User: What surface of the bacterial toxin HigB-2 does this nanobody cover?

Reply: It covers a mostly helical patch near the toxin's N-terminus, where acidic side chains lie beside small and hydrophobic ones. Every structure here, and every gain, loss or lack of change in binding, is a computed estimate rather than a measurement.

User: These are the sequences, each numbered sequentially, without an antibody numbering scheme.

Target: MLTFIELHPFATVRDKYLNDDEFAALQLYLTEHPDKGDVIPHSGGCRKLRWAIEGRGKRGGVRVIYFLRLNPGQIVLVTMYAKNVQENIDPKLLRRLKEVFENG

Starting nanobody: QVQLQESGGGLVQAGGSLRLSCAVSGIPSGTYVNYWYRQAPGKQRELVAIIMKSGKTKYADSAKGRFTISRDNTKNTVYLQMDNLKPEDTAVYYCNAYRGRAQYWGQGTQVTVSS

In silico complex, binder last:
């Protein structure tokens, strides 16, 4: 079982994309499928999940960037964005965010 | 001040049932998402069931078909009905309320299922 941590970039944008109920659905999905997101090369192990918000049709597509911390079993939510806003995030930025979290 | 108080845990034989309650105070009913989690000895905490603000429910695979989450808005109380209990359901069960980035936890209630 994994617990969830929201990094500042995720927390800053979450309400723009997800209400509390929609966030709960995402959390259950990631709990059951923690490795479903595609690994982002050179990011230090961050993953990108393509997520369709239930009930929003095709316009509800978002990308969720996260990584797994197996000791103590956490899902760390890094950031998110709509599929039509940007295609990729700089892997070097993601690696630095992960390093800051793990050292802090 | 938000408080969550679990109750209803105990010792039960395999195949039996328990109903857990989570009394919530300090936030209005229907304004928060409720989760039930559990943590078995030596294992990580796991999500069991969710009841959303809308009233929609979702379950982890381990709980589907056996557990039912519900909410009584007049009592501001969330329930977890657990049927056909198995020894592997033995754990401390925690209630959690999530509202606008704030999380609130109860202290947990022990469920022990004997064979």
């Amino acid at each position: 079982m994994l617990t969830f941590i929201e990094l500042h970039p995720f927390a800053t944008v979450r309400d723009k994309y997800l209400n509390d109920d929609e966030f709960a659905a995402l959390q259950l999905y990631l709990t059951e499928h923690p490795d479903k997101g595609d690994v982002i090369p050179h990011s230090g192990g961050c993953r990108k999940l393509r997520w369709a918000i239930e009930g929003r049709g095709k316009r509800g597509g978002v990308r969720v960037i996260y990584f797994l911390r197996l000791n103590p079993g956490q899902i760390v939510l890094v950031t998110m964005y709509a599929k039509n806003v940007q295609e990729n995030i700089d892997p070097k930025l993601l690696r630095r965010l992960k390093e800051v979290f793990e050292n802090g | 001040q938000v408080q969550l108080q679990e109750s209803g845990g105990g010792l039960v034989q395999a195949g039996g049932s328990l109903r857990l309650s989570c009394a919530v105070s300090g936030i209005p009913s229907g304004t928060y998402v409720n989760y039930w989690y559990r943590q078995a000895p030596g294992k990580q905490r796991e999500l069991v069931a969710i009841i959303m603000k809308s009233g929609k429910t979702k379950y982890a695979d381990s709980a589907k078909g056996r557990f039912t989450i519900s909410r009584d808005n007049t009592k501001n109380t969330v329930y977890l009905q657990m049927d056909n209990l198995k020894p592997e359901d033995t754990a401390v069960y925690y209630c959690n309320a999530y509202r606008g980035r704030a999380q609130y936890w109860g202290q947990g209630t022990q469920v022990t299922v004997s064979s």

Each round swaps nanobody residues in the template, the best design so far. Consider lysine 53 to arginine with tyrosine 98 to arginine. In CDR2, Lys53 contacts target Asp20 and Asp21, salt-bridging to Asp20. In CDR3, Tyr98 hydrogen-bonds to target Glu6 and Arg14 and rests against Asp20 and Phe23. Does the pair raise, lower or preserve binding?

Reply: It raises predicted binding, and this becomes the template. Arg53 makes its salt bridge to target Asp21. Arg98 pairs with target Glu6 and still touches Phe23. That new charge pair may outweigh the repulsion from nearby target Arg14, though either swap could be responsible.

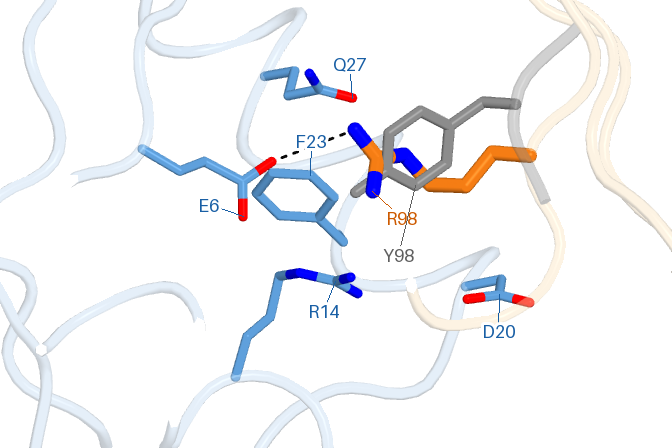
Tyrosine 98 to arginine near target Glu6, Arg14 and Phe23, with the old side chain gray, the new one orange and target residues blue. Throughout, dashed lines are the polar contacts of just the one model drawn; only those that persist from model to model count as bonds in the text.

User: Next come methionine 52 to leucine, arginine 99 to lysine and arginine 101 to asparagine. Met52 lies against target Asp21, Ala24 and Ala25. Arg99 grazes target Asp20, and Arg101 now only skims Ala11, Thr12, Arg14 and Asp15. Tell me whether affinity is gained or lost.

Reply: Predicted affinity is gained, and all three enter the template. Leu52 touches only target Asp21, Lys99 still grazes Asp20, and Asn101 hydrogen-bonds to Arg14. A neutral partner plausibly suits that arginine better than another positive charge.

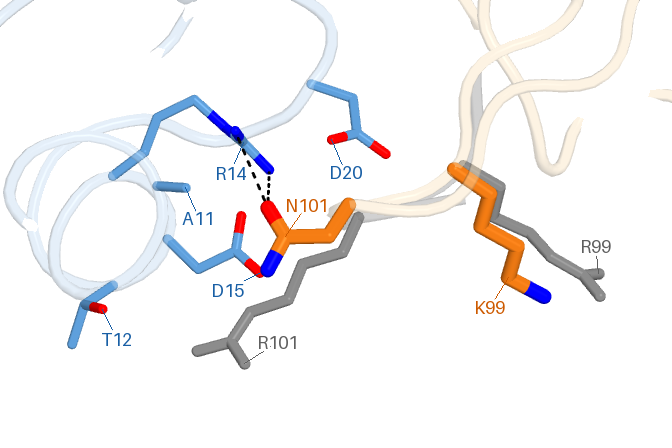
Arginine 101 to asparagine and arginine 99 to lysine near target Arg14, Asp15 and Asp20.

User: What happens with arginine 53 to lysine and asparagine 101 to arginine? Arg53 salt-bridges to target Asp21, and Asn101 bonds to target Arg14.

Reply: Modelled binding deteriorates, so the template stays. Lys53 pairs with target Asp20, while Arg101 bonds to the backbone of Ala11 instead of to Arg14. Either change of partner could be the cost.

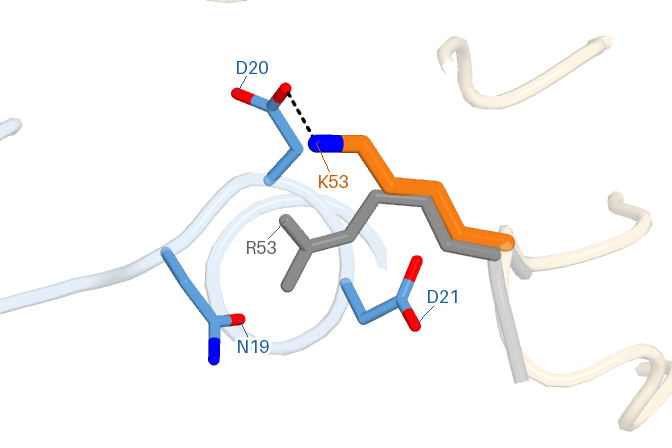
Arginine 53 to lysine beside target Asp20 and Asp21.

User: Should leucine 52 to methionine, arginine 53 to lysine and asparagine 101 to arginine count as a gain? Leu52 and Arg53 both meet target Asp21, and Asn101 meets Arg14.

Reply: No, the variant is predicted to lose binding. Met52 regains target Ala24 and Ala25, but Lys53 shifts its bridge to Asp20 and Arg101 hardly reaches the toxin. The wider methionine contact apparently cannot rescue the other two swaps.

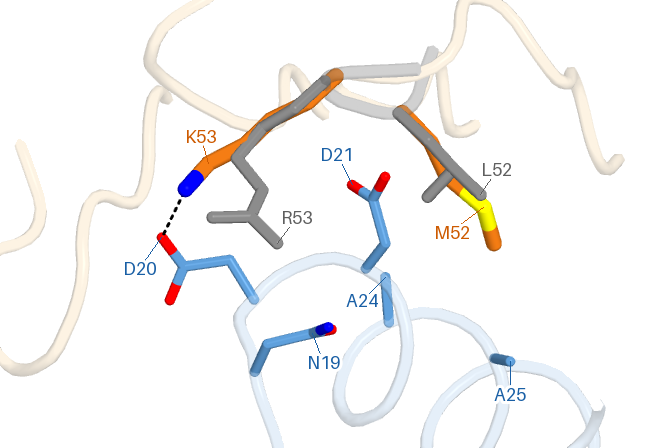
Arginine 53 to lysine and leucine 52 to methionine near target Asp20, Asp21, Ala24 and Ala25.

User: What consequence do serine 54 to tryptophan, tyrosine 59 to aspartate and glycine 100 to tyrosine have? Ser54 makes a backbone hydrogen bond to target Asp21, Tyr59 brushes Leu28 and Glu32, and Gly100's backbone bonds to Arg14 and Asp20.

Reply: Computed binding becomes much weaker. Tyr100 keeps those bonds and adds contact with target Asp15, but Trp54 loses the bond to Asp21. That loss may matter, as may placing Asp59 near the toxin's acidic Glu32.

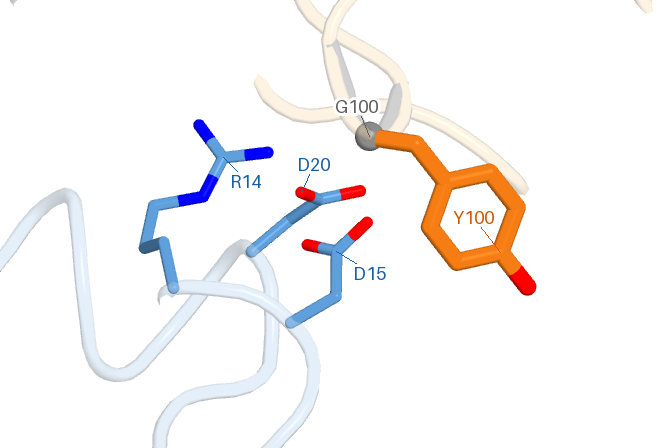
Glycine 100 to tyrosine near target Arg14, Asp15 and Asp20.

User: Consider valine 33 to histidine with lysine 99 to histidine. Val33, in CDR1, sits against target Asp20 and Asp21, and Lys99 grazes Asp20. Which way does binding move?

Reply: The prediction drops sharply, and the nanobody shifts position. His33 touches only target Asp20, and His99 has no lasting contact. Binder Tyr35 leaves target Ala24 and Arg53 loses its backbone bond, although Lys56 gains a bridge to target Asp21. The ring may be too bulky for valine's place.

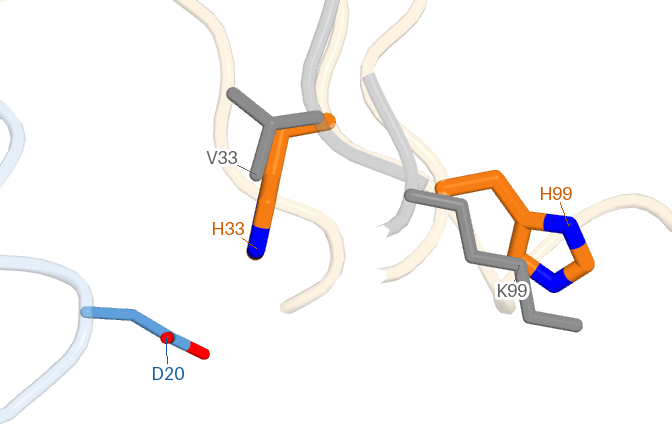
Valine 33 to histidine and lysine 99 to histidine near target Asp20, with the old binder overlaid on the new pose.

User: Does affinity rise or fall with tyrosine 35 to tryptophan, arginine 53 to lysine and asparagine 101 to lysine? Tyr35 touches target Ala24 and hydrogen-bonds to Gln27, while Arg53 holds Asp21 and Asn101 holds Arg14.

Reply: Predicted affinity falls steeply, with no reliable placement from which to read contacts. Earlier Lys53 variants dock, so suspicion rests on the larger Trp35, which lacks tyrosine's hydroxyl, or on Lys101 near target Arg14.

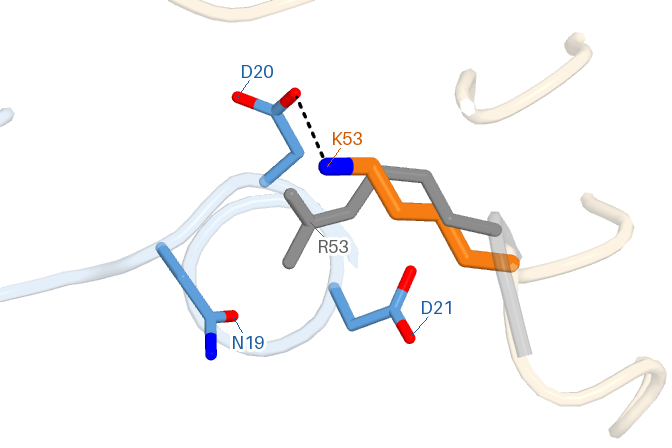
Arginine 53 to lysine by target Asn19, Asp20 and Asp21.

User: What happens with arginine 53 to lysine, arginine 98 to tyrosine and asparagine 101 to arginine? The old residues pair with target Asp21, Glu6 and Arg14, respectively.

Reply: Binding is expected to deteriorate badly. Lys53 bridges to target Asp20 and Arg101 bonds to Ala11's backbone. Tyr98 touches target Phe23 but offers Glu6 only a hydrogen bond. The third round differs only in keeping Arg98 and loses less, which suggests its salt bridge matters.

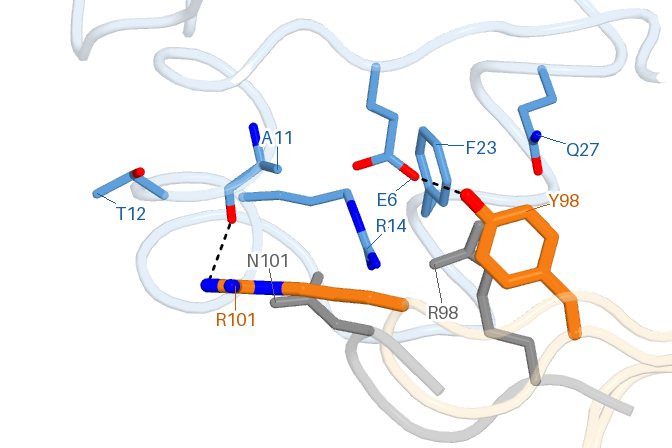
Arginine 98 to tyrosine and asparagine 101 to arginine near target Glu6, Ala11, Arg14 and Phe23.

User: Are leucine 52 to arginine, arginine 53 to glutamine and lysine 58 to tyrosine a gain? Leu52 and Arg53 contact target Asp21, and Lys58 lies along Ala25 and Leu28.

Reply: No, predicted binding is far poorer, and no trustworthy pose emerges. Removing the charge at 53 while enlarging 52 and 58 may spoil CDR2's fit against the helix, but the causes cannot be separated.

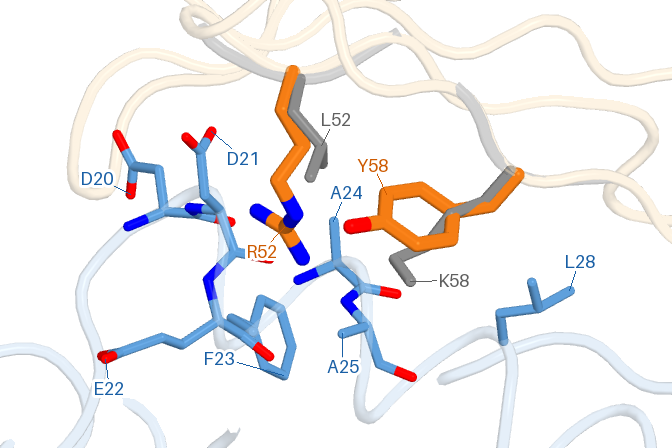
Lysine 58 to tyrosine and leucine 52 to arginine near target Asp21, Ala25 and Leu28, overlaid on the template's pose.

User: What follows from tyrosine 35 to arginine with tyrosine 59 to aspartate? Tyr35 contacts target Ala24 and Gln27, and Tyr59 brushes Leu28 and Glu32.

Reply: Modelled binding becomes much weaker. Arg35 still hydrogen-bonds to target Gln27 but loses the ring's packing. Asp59 makes no stable contact, and binder Leu47 leaves target Leu28. This less polar stretch probably needs close packing as well as a hydrogen bond.

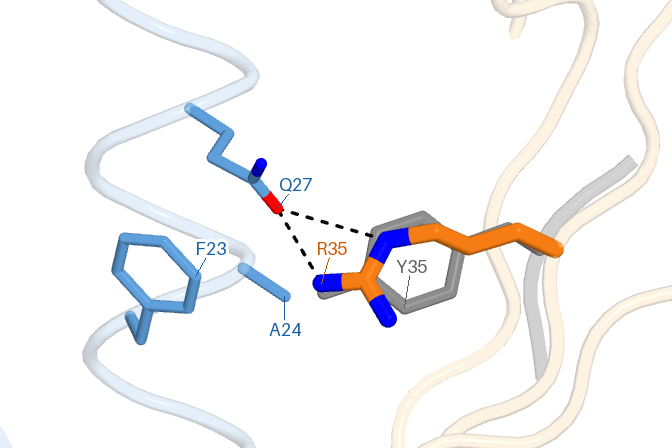
Tyrosine 35 to arginine near target Phe23, Ala24 and Gln27.

User: Consider isoleucine 50 to arginine with glycine 100 to proline. Ile50 covers target Ala24, and Gly100's backbone bonds to Arg14 and Asp20. Is binding raised, lowered or preserved?

Reply: It is greatly lowered in the prediction, and the docking is uncertain. Arginine would put a long, charged chain on a small nonpolar spot, while proline has no backbone NH to donate. Either could be disruptive.

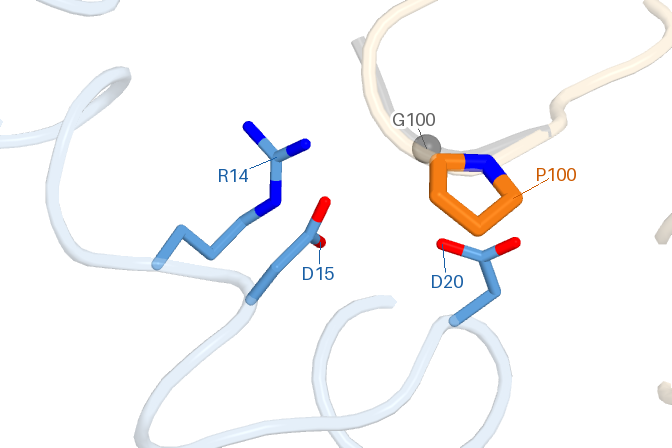
Glycine 100 to proline near target Arg14, Asp15 and Asp20, overlaid on the template's pose.

User: Tell me whether arginine 53 to lysine with glycine 100 to alanine gains or loses affinity. Arg53 bridges to target Asp21, and Gly100 bonds to Arg14 and Asp20.

Reply: It loses a great deal of predicted affinity. Lys53 bridges to target Asp20 and Ala100 keeps both backbone bonds, so the contacts don't explain so large a drop. Perhaps the loop needs glycine's conformational freedom.

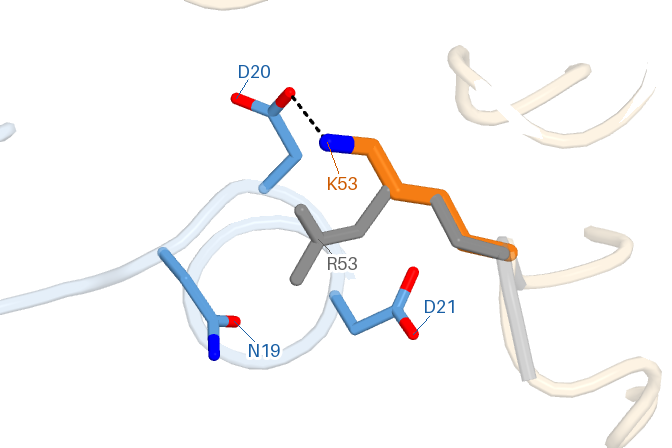
Arginine 53 to lysine next to target Asn19, Asp20 and Asp21.

User: What happens with leucine 52 to valine and lysine 58 to leucine? Leu52 touches target Asp21, and Lys58 spans Ala25 and Leu28.

Reply: Computed binding deteriorates markedly. Val52 keeps target Asp21, but Leu58 reaches only Ala25, and binder Val33 loses Asp21. The shorter side chains may leave the helix less well covered.

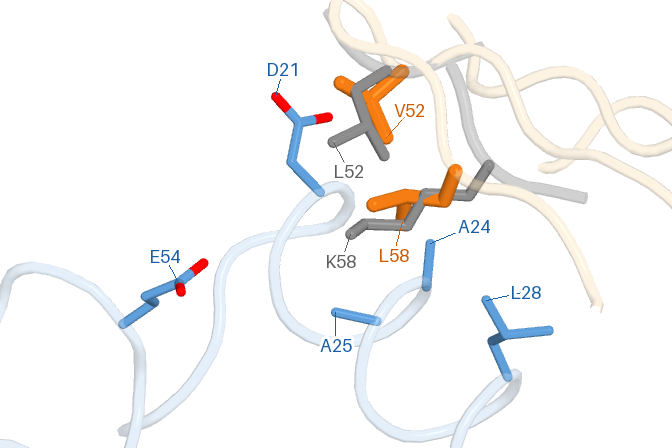
Lysine 58 to leucine and leucine 52 to valine near target Asp21, Ala25 and Leu28.

User: Should valine 33 to isoleucine with isoleucine 50 to asparagine count as a gain? Val33 rests on target Asp20 and Asp21, and Ile50 on Ala24.

Reply: No, it is predicted to lose heavily, and the complex cannot be placed with confidence. Ile33 might crowd a snug site, or polar Asn50 might suit the alanine's methyl group poorly.

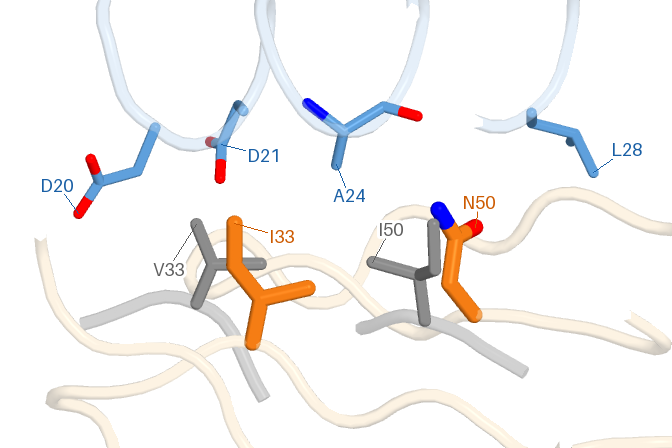
Valine 33 to isoleucine and isoleucine 50 to asparagine near target Asp20, Asp21 and Ala24.

User: What is the effect of serine 54 to proline, glycine 100 to aspartate and asparagine 101 to histidine? Ser54 bonds to target Asp21, Gly100 to Arg14 and Asp20, and Asn101 to Arg14.

Reply: Predicted binding becomes weaker. Pro54 loses its backbone bond, and His101 bonds to target Asp15 instead of Arg14. Asp100 keeps its backbone bonds but brings negative charge near target Asp20, a likely penalty.

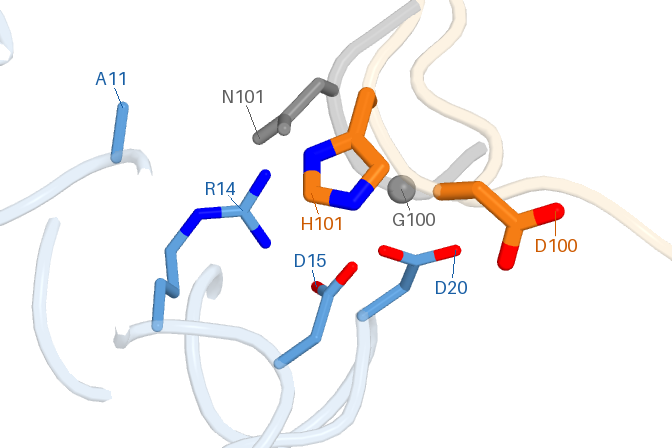
Glycine 100 to aspartate and asparagine 101 to histidine near target Arg14, Asp15 and Asp20.

User: Consider glycine 30 to serine, lysine 56 to asparagine and asparagine 101 to arginine. Gly30 has no regular contact, Lys56 salt-bridges to target Glu54, and Asn101 bonds to Arg14. Does binding go up, go down or hold?

Reply: It goes down in the model. Ser30 and Asn56 make no sustained contact, and Arg101 only skims the toxin. Losing the links to target Glu54 and Arg14 is the likely cost.

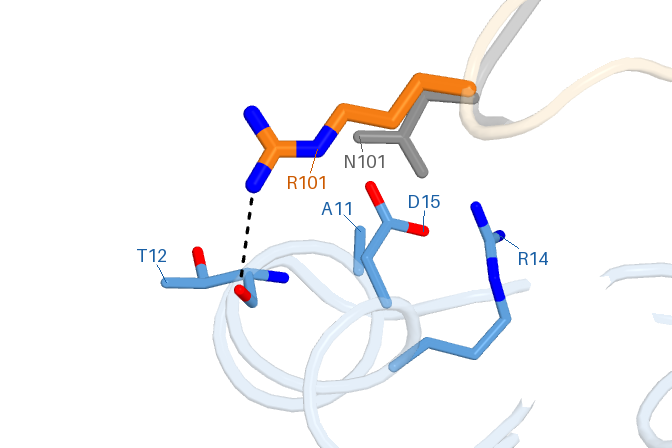
Asparagine 101 to arginine near target Ala11, Thr12, Arg14 and Asp15.

User: Is affinity gained or lost with leucine 52 to methionine, arginine 98 to aspartate and lysine 99 to arginine? Leu52 touches target Asp21, Arg98 meets Glu6 and Phe23, and Lys99 grazes Asp20.

Reply: Much predicted affinity is lost, and no dependable pose remains. Met52 and Arg99 both occur in designs that dock, so the chief suspect is Asp98, which would repel target Glu6.

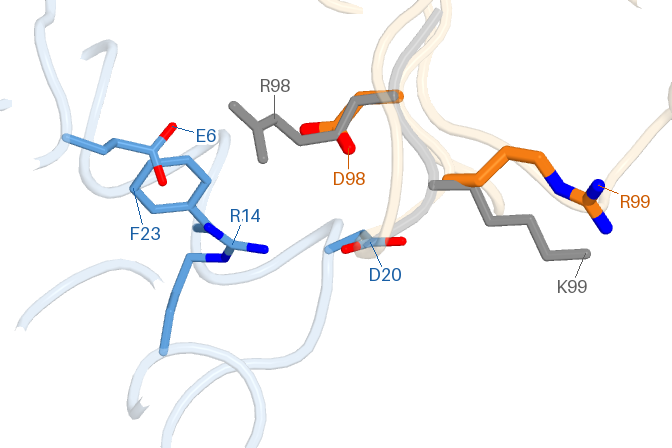
Arginine 98 to aspartate and lysine 99 to arginine near target Glu6, Arg14, Asp20 and Phe23, overlaid on the template's pose.

User: What happens with threonine 31 to lysine, arginine 53 to serine and asparagine 101 to arginine? Binder Thr31 has no consistent contact, Arg53 bridges to target Asp21, and Asn101 bonds to Arg14.

Reply: Binding is expected to deteriorate. Lys31 finds no partner, and Ser53 hydrogen-bonds to target Asp21 without a charge pair. Arg101 bonds to target Ala11's backbone and bridges to Asp15, apparently too little to compensate.

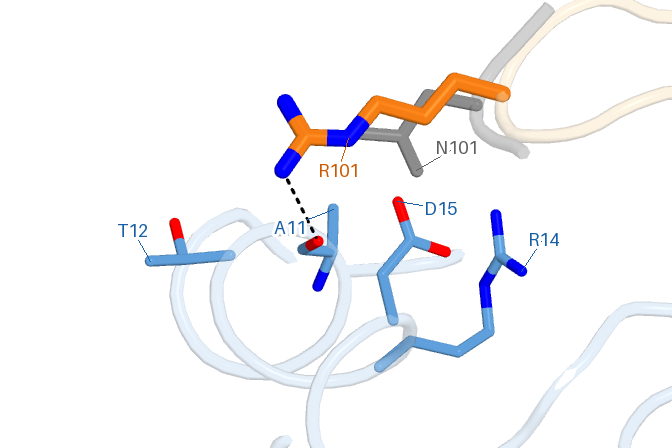
Asparagine 101 to arginine beside target Ala11, Arg14 and Asp15.

User: Which design comes out best?

Reply: The template from the second round, carrying Leu52, Arg53, Arg98, Lys99 and Asn101. It is predicted to bind far better than the starting nanobody, with moderate confidence in the interface.

Its sequence is: QVQLQESGGGLVQAGGSLRLSCAVSGIPSGTYVNYWYRQAPGKQRELVAIILRSGKTKYADSAKGRFTISRDNTKNTVYLQMDNLKPEDTAVYYCNARKGNAQYWGQGTQVTVSS

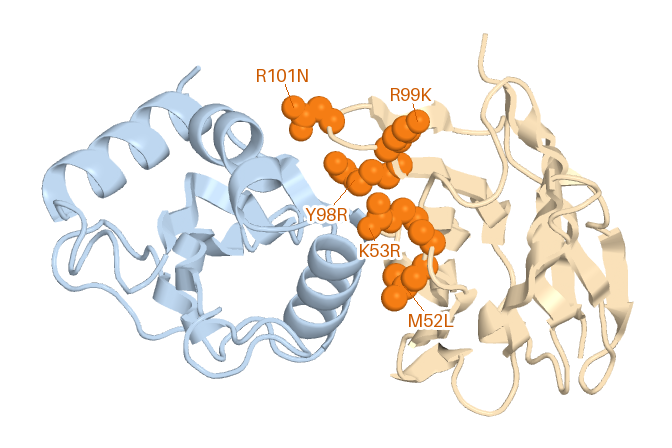
The final complex, with the target pale blue, the binder pale orange and side chains that differ from the start as orange spheres.

User: What does this target want from a binder?

Reply: The predictions favor positive side chains facing its acids: Arg98 at target Glu6, which has the clearest support, Arg53 at Asp21 and Lys56 at Glu54. Target Arg14 seems to prefer a neutral partner, Asn101. Binder Gly100 and Ser54 supply backbone hydrogen bonds around target Asp20 and Asp21, with compact Val33 and Leu52 packed alongside. Further along the helix, the predictions favor Tyr35 against target Ala24 and Gln27, hydrophobic Ile50 over Ala24, and Leu47 and the long Lys58 against Leu28.

They disfavor acids at binder positions 59, 98 and 100, positive charge at 101, polar residues at 50, extra bulk at 33, and replacing Tyr35, Ser54 or Gly100. Because the swaps come in groups, these preferences are inferences about single positions, and added contacts alone do not ensure better predicted binding.